The binder covers a patch on a bacterial response regulator made of one helix, with both hydrophobic and charged side chains, and a neighbouring loop that leads into another helix. It is an 85-residue minibinder that faces this patch with its second and third helices.

Target sequence: MKKSKILVVEDEESLLKLESILFTSKGYTVTGVRDGKSALEAIERDRPDVVVLDVMLPDTDGFDICRAIKENPATRSLPVIMLTAKKSSVDLERGKVAGADAYITKPFKSVKVLEVIEGLLG

Starting binder: MSHLGLLNAFVRYIREGDADRGEAAAVALIDAVLHDPGATDDLWRAAQNLYKAFFESQKAGWLPGRRIPRPVRRAIRRARELILQ

Predicted complex (target, then binder):
């Protein structure tokens, strides 16, 4: 059985590494990038099965990347999970408007967040 | 190997200056905690924070084998506390 591919988009290097360790430990193939431009380039180069996307990126707003993915017919079916330090009603509403499929607090909160990812890939 | 065994291996390797085996031990602890149905959220956070402290301290200039920085010592202590709880 082929393992699903996750693209992780996170600008803080230590967090990107931790997130990659987490998903690799669960058997995913992981590609990590640190900004929005690199994320879009990676999607074109080797389409992932899901994108885990930090709200705060150095070059752009993660919600704008999510919107770009969802507005492009070639990629709109690609699940996008927004990664945030904490859930807020403002961020949740922005994610809904941009077309995000789910929200995850950064991986320090609970191992159960992996079940959300599995459900979306399922 | 137990969670405590992996934590002790991490400490031993970083004291010996073996950064690669230290990293491997920290990653193995994360993996072991992830696959432990009895692990608390606090233990999960502590395992991740141990790796983060190890990574960030080296990025800030620490060389394993040298005096262990306070963030790494604090992370070791917290992880041990939760494992022994």
């Amino acid at each position: 059985m082929k393992k699903s591919k996750i693209l992780v988009v996170e600008d803080e290097e230590s967090l990107l590494k931790l997130e990659s360790i987490l998903f690799t430990s669960k058997g995913y193939t992981v590609t990590g990038v640190r900004d929005g431009k690199s994320a879009l380039e990676a999607i074109e180069r080797d389409r992932p099965d899901v994108v885990v996307l930090d709200v705060m990126l150095p070059d752009t707003d993660g919600f704008d990347i999510c919107r770009a993915i969802k507005e492009n017919p070639a990629t709109r079916s690609l699940p996008v999970i927004m990664l945030t330090a904490k859930k807020s009603s403002v961020d949740l509403e922005r994610g809904k408007v941009a077309g995000a499929d789910a929200y995850i607090t950064k991986p320090f909160k609970s191992v159960k967040v992996l079940e959300v990812i599995e459900g979306l890939l399922g | 190997m137990s969670h405590l065994g992996l934590l002790n291996a991490f400490v031993r390797y970083i004291r010996e200056g073996d950064a690669d085996r230290g990293e491997a031990a920290a990653v193995a602890l994360i993996d072991a905690v992830l696959h432990d149905p009895g692990a608390t959220d606090d233990l999960w956070r502590a395992a991740q924070n141990l790796y983060k402290a190890f990574f960030e301290s080296q990025k800030a200039g620490w060389l394993p084998g040298r005096r262990i920085p306070r963030p790494v010592r604090r992370a070791i202590r917290r992880a041990r506390e939760l494992i022994l709880q």

All structures and effects described here come from computational prediction of the complex, and none has been measured. Each round makes one binder mutation in the baseline, the best design so far.

Problem: What does Q48V, in the third helix, do to the starting binder?

Solution: Predicted binding is stronger, and Q48V joins the baseline. Glutamine grazes target L18, P107 and F108, while valine grazes L15 and L18. Elsewhere, binder E23 gains a salt bridge to target K17, and binder I30 and K52 gain packing, though L34 and Y51 lose some. The benefit may come from this resettling.

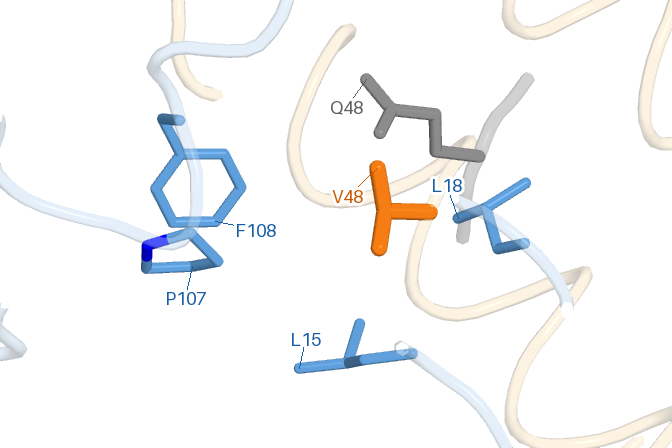
Q48V with target L15, L18, P107 and F108, showing the old side chain in gray, the new in orange and target residues in blue. The close-ups each come from a single predicted structure, whose polar contacts are dashed; a bond that most other predictions lack is treated as absent in the text.

Problem: What follows when Y51F removes a hydroxyl from the third helix?

Solution: Predicted affinity is about the same, so tyrosine stays. Tyrosine rests on target L18, and phenylalanine also reaches K17 and I21, but the wider contact brings no clear advantage.

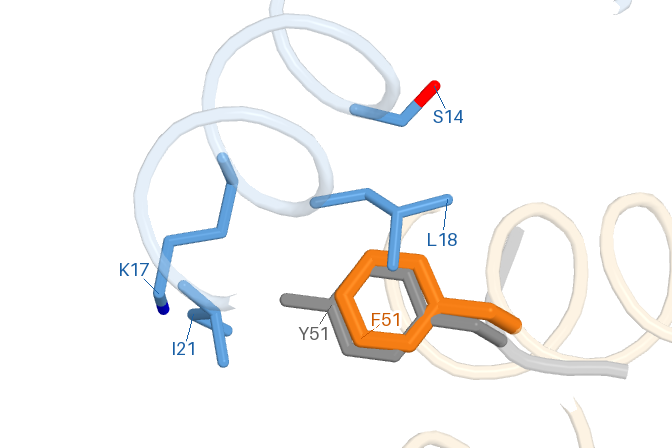
Y51F with target S14, K17, L18 and I21.

Problem: How does L34F, placing an aromatic ring in the second helix, fare?

Solution: It is predicted to weaken binding and is dropped. Leucine lies against target S110 and V111. Phenylalanine keeps both and adds K109, so lost contacts do not explain the result. The ring may simply fit this site less comfortably.

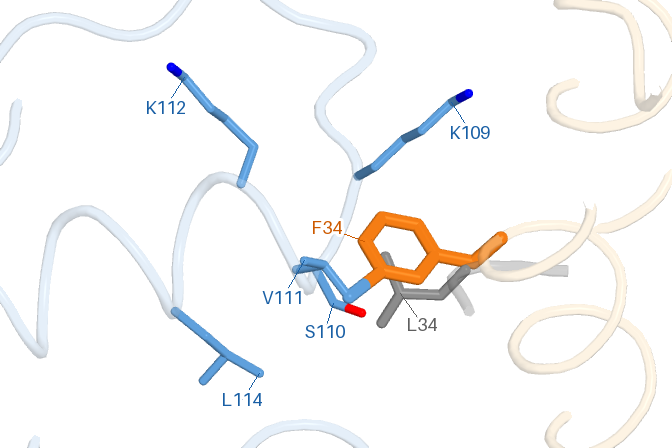
L34F beside target K109, S110, V111, K112 and L114.

Problem: What happens when K52N puts a short, neutral side chain in the third helix?

Solution: Predicted binding is far weaker, and lysine stays. Lysine forms a salt bridge with target E12 and lies against L15, whereas the asparagine variant cannot be reliably placed on the target. Lysine probably suits the site by combining a charged tip with a long hydrocarbon stem.

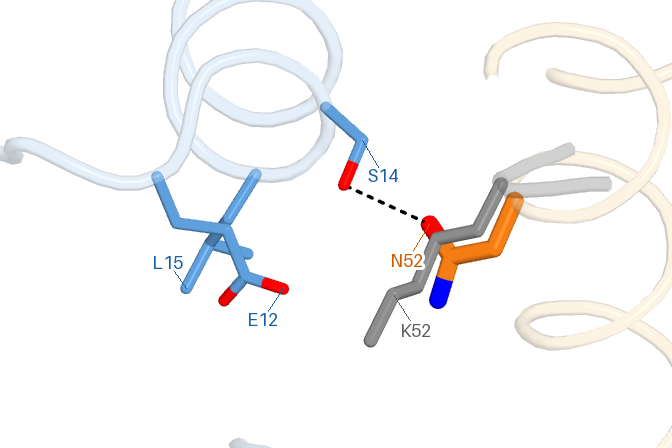
K52N with target E12, S14 and L15.

Problem: Does trimming one carbon from the second helix with I30V matter?

Solution: Predicted affinity is higher, and I30V is carried forward. Both side chains touch target L18, but binder V27 now meets target L18 and L22, and binder D31 meets L22. Binder E56 also no longer sits near the like charge of target E12. The smaller residue may let its neighbours settle onto the leucines.

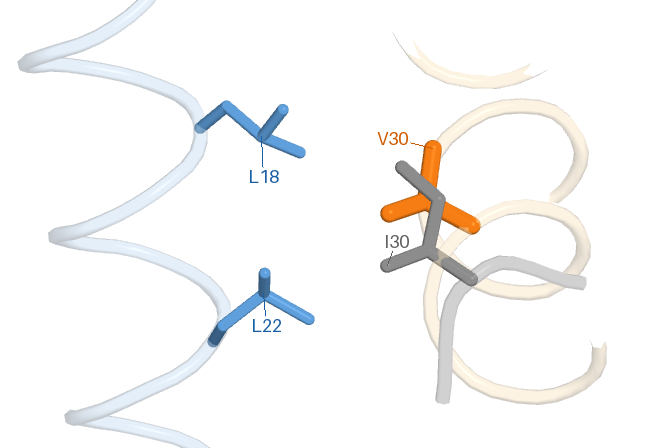
I30V with target L18 and L22.

Problem: What is the effect of H35V, in the second helix?

Solution: Predicted binding hardly changes, and histidine remains. Either residue leans on target V111, suggesting that this contact does not require the histidine ring.

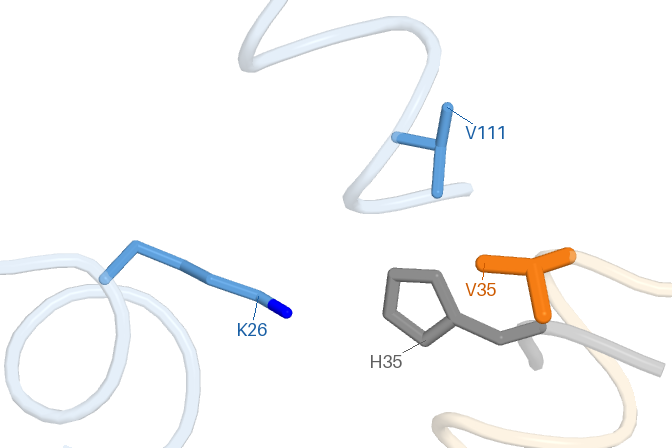
H35V near target K26 and V111.

Problem: What comes of F55D, trading a ring for an acid in the third helix?

Solution: Predicted affinity holds roughly level, so the baseline keeps phenylalanine. The ring covers target E13, S14 and K17, while aspartate hydrogen-bonds to S14 and forms a salt bridge with K17. These polar bonds may offset the packing lost here and at binder E23 and V27.

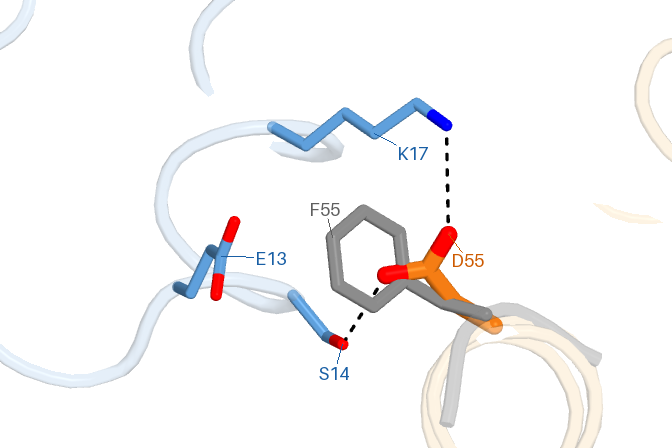
F55D with target E13, S14 and K17.

Problem: How does the second helix respond to a negative charge from L34E?

Solution: Predicted binding is much stronger, and L34E enters the baseline. Leucine at this stage touches target K109 and S110. Glutamate touches these and V111, and hydrogen-bonds to the backbone of S110 and V111. Backbone NH groups at the start of a helix often lack partners, so the carboxylate probably caps this target helix, which neither leucine nor phenylalanine can do.

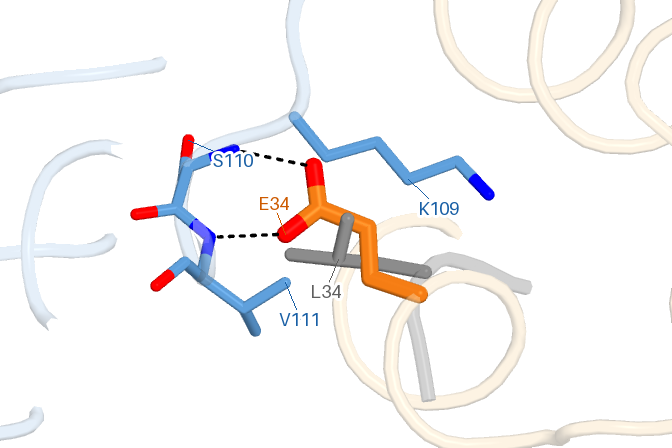
L34E with target K109, S110 and V111.

Problem: What does W44N, a smaller and more polar residue in the third helix, change?

Solution: Predicted affinity is lower, so tryptophan is retained. Its broad ring lies across target P107, F108 and K109, whereas asparagine only brushes K109. The salt bridge from binder D41 to target K109 also disappears, suggesting that tryptophan both covers the loop and supports that pairing.

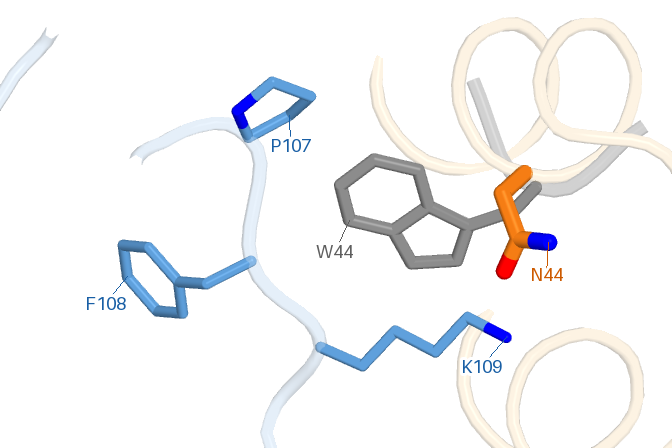
W44N beside target P107, F108 and K109.

Problem: Does a larger ring in the second helix, from H35Y, make a difference?

Solution: Predicted binding is essentially unchanged, and histidine stays. Tyrosine keeps the contact with target V111 and extends to K26. With histidine, valine and tyrosine all comparable, this position appears tolerant.

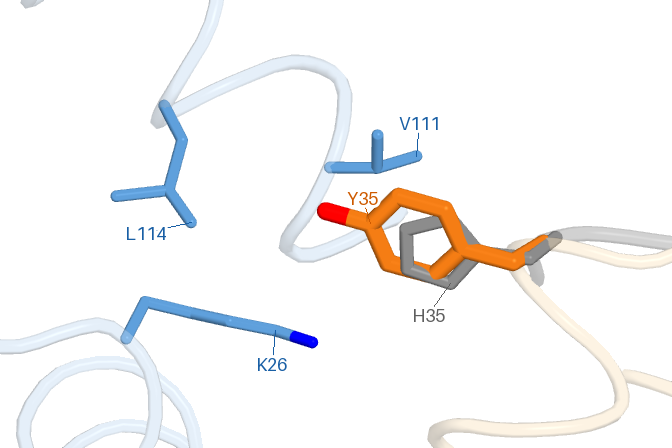
H35Y with target K26, V111 and L114.

Problem: What happens when E56N removes a charge from the third helix?

Solution: Predicted affinity barely moves, and the baseline stands. Both glutamate and asparagine only skim target S14, so there is probably little to gain or lose.

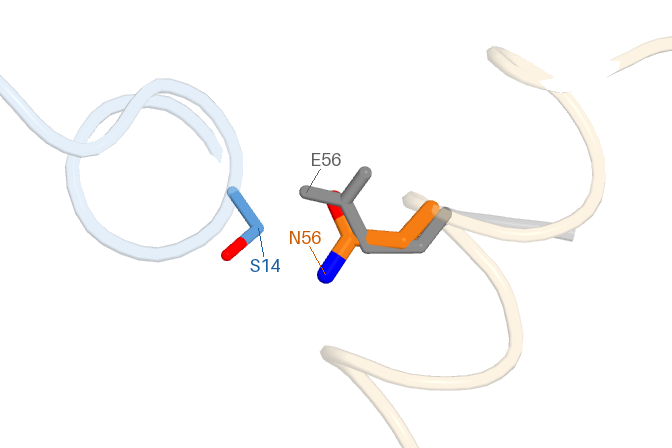
E56N near target S14.

Problem: How does V30M, a longer hydrophobic side chain in the second helix, fare?

Solution: It is predicted to weaken binding greatly, and valine stays. In this baseline valine sits lightly against target L18 and L22, while methionine makes fuller contact with both. Its extra length may keep the surrounding helix from seating well.

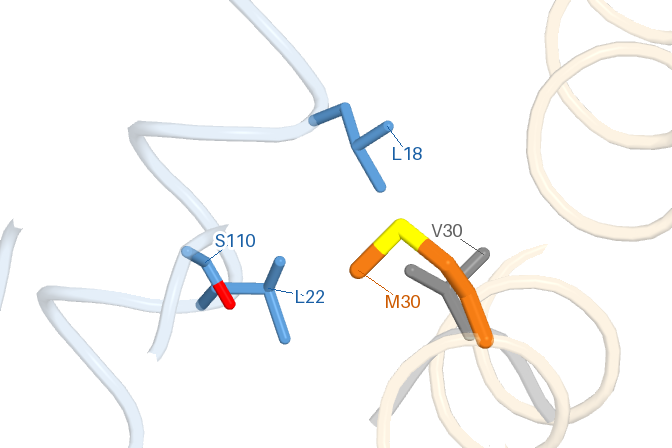
V30M with target L18, L22 and S110.

Problem: What does reversing a charge in the third helix with R45E do?

Solution: Predicted binding is similar, so arginine remains. Arginine has no consistent partner on the target, and glutamate scarcely reaches target P107, which suggests a peripheral position.

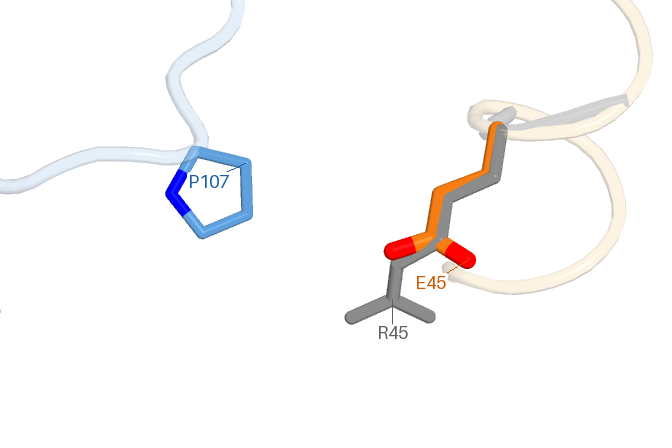
R45E near target P107.

Problem: What follows when E23Y swaps an acid for a ring in the second helix?

Solution: Predicted binding is weaker, and the mutation is set aside. Glutamate pairs with target K17 and touches I21. Tyrosine touches both but cannot form the salt bridge, and binder D31 loses contact with target L22. These losses seem to outweigh new hydrogen bonds from binder Y51 to the target backbone at S14 and L18.

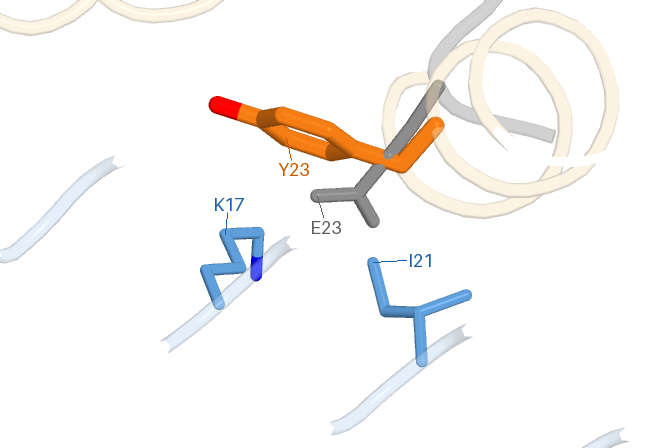
E23Y with target K17 and I21.

Problem: Does R21K, exchanging positive residues in the second helix, matter?

Solution: Predicted affinity is much as before, and arginine is kept. Neither side chain makes lasting contact with the target, which probably explains the indifference.

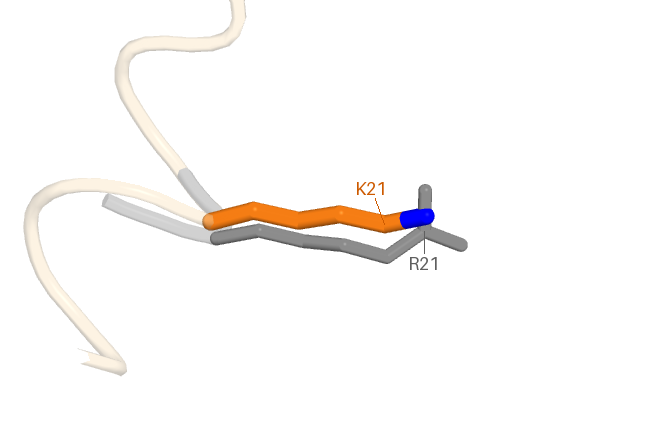
R21K, with no target residue near enough to show.

Problem: What is the effect of V30Q, which puts an amide in the second helix?

Solution: Predicted affinity is far lower, so valine remains. Valine lightly touches target L18 and L22, while glutamine rests on L18 alone. A polar amide is likely a poor match for leucines, but isoleucine and methionine also trail valine, so size seems the common factor.

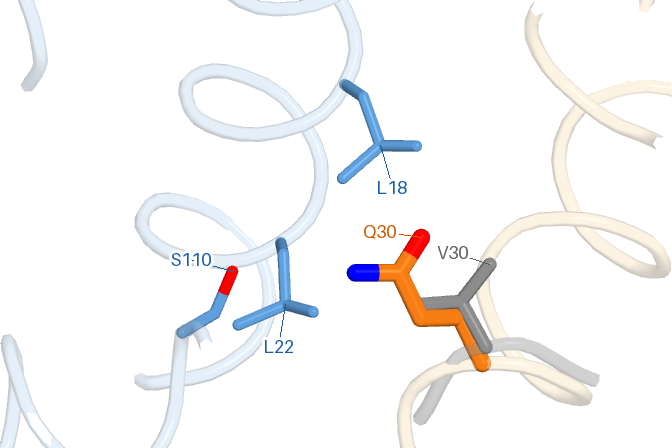
V30Q with target L18, L22 and S110.

The best design of the series carries Q48V, I30V and L34E, and its predicted binding is far stronger than that of the starting binder.

Final binder: MSHLGLLNAFVRYIREGDADRGEAAAVALVDAVEHDPGATDDLWRAAVNLYKAFFESQKAGWLPGRRIPRPVRRAIRRARELILQ

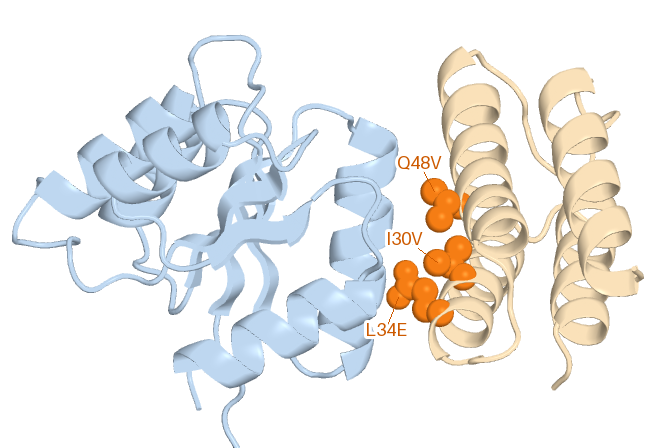
The final complex, with the target in pale blue, the binder in pale orange and the side chains changed from the start as orange spheres.

The predictions favor a binder that meets target L15, L18, I21 and L22 with compact hydrophobic residues, namely valines at binder positions 27, 30 and 48, alongside an aromatic ring at 51. They also favor glutamate at 34 to bond with the backbone of target S110 and V111, and tryptophan at 44 to cover the preceding target loop.

Around this centre, the favored charges are lysine at 52 for target E12 and glutamate at 23 for target K17. Binder D31, D41 and K59 form further modelled salt bridges with target K26, K109 and E13, though no round tests them directly. Binder positions 21, 35, 45, 55 and 56 tolerate the substitutions tried. The changes to avoid, on these predictions, are longer side chains at 30, phenylalanine at 34, tyrosine at 23, and asparagine at 44 or 52.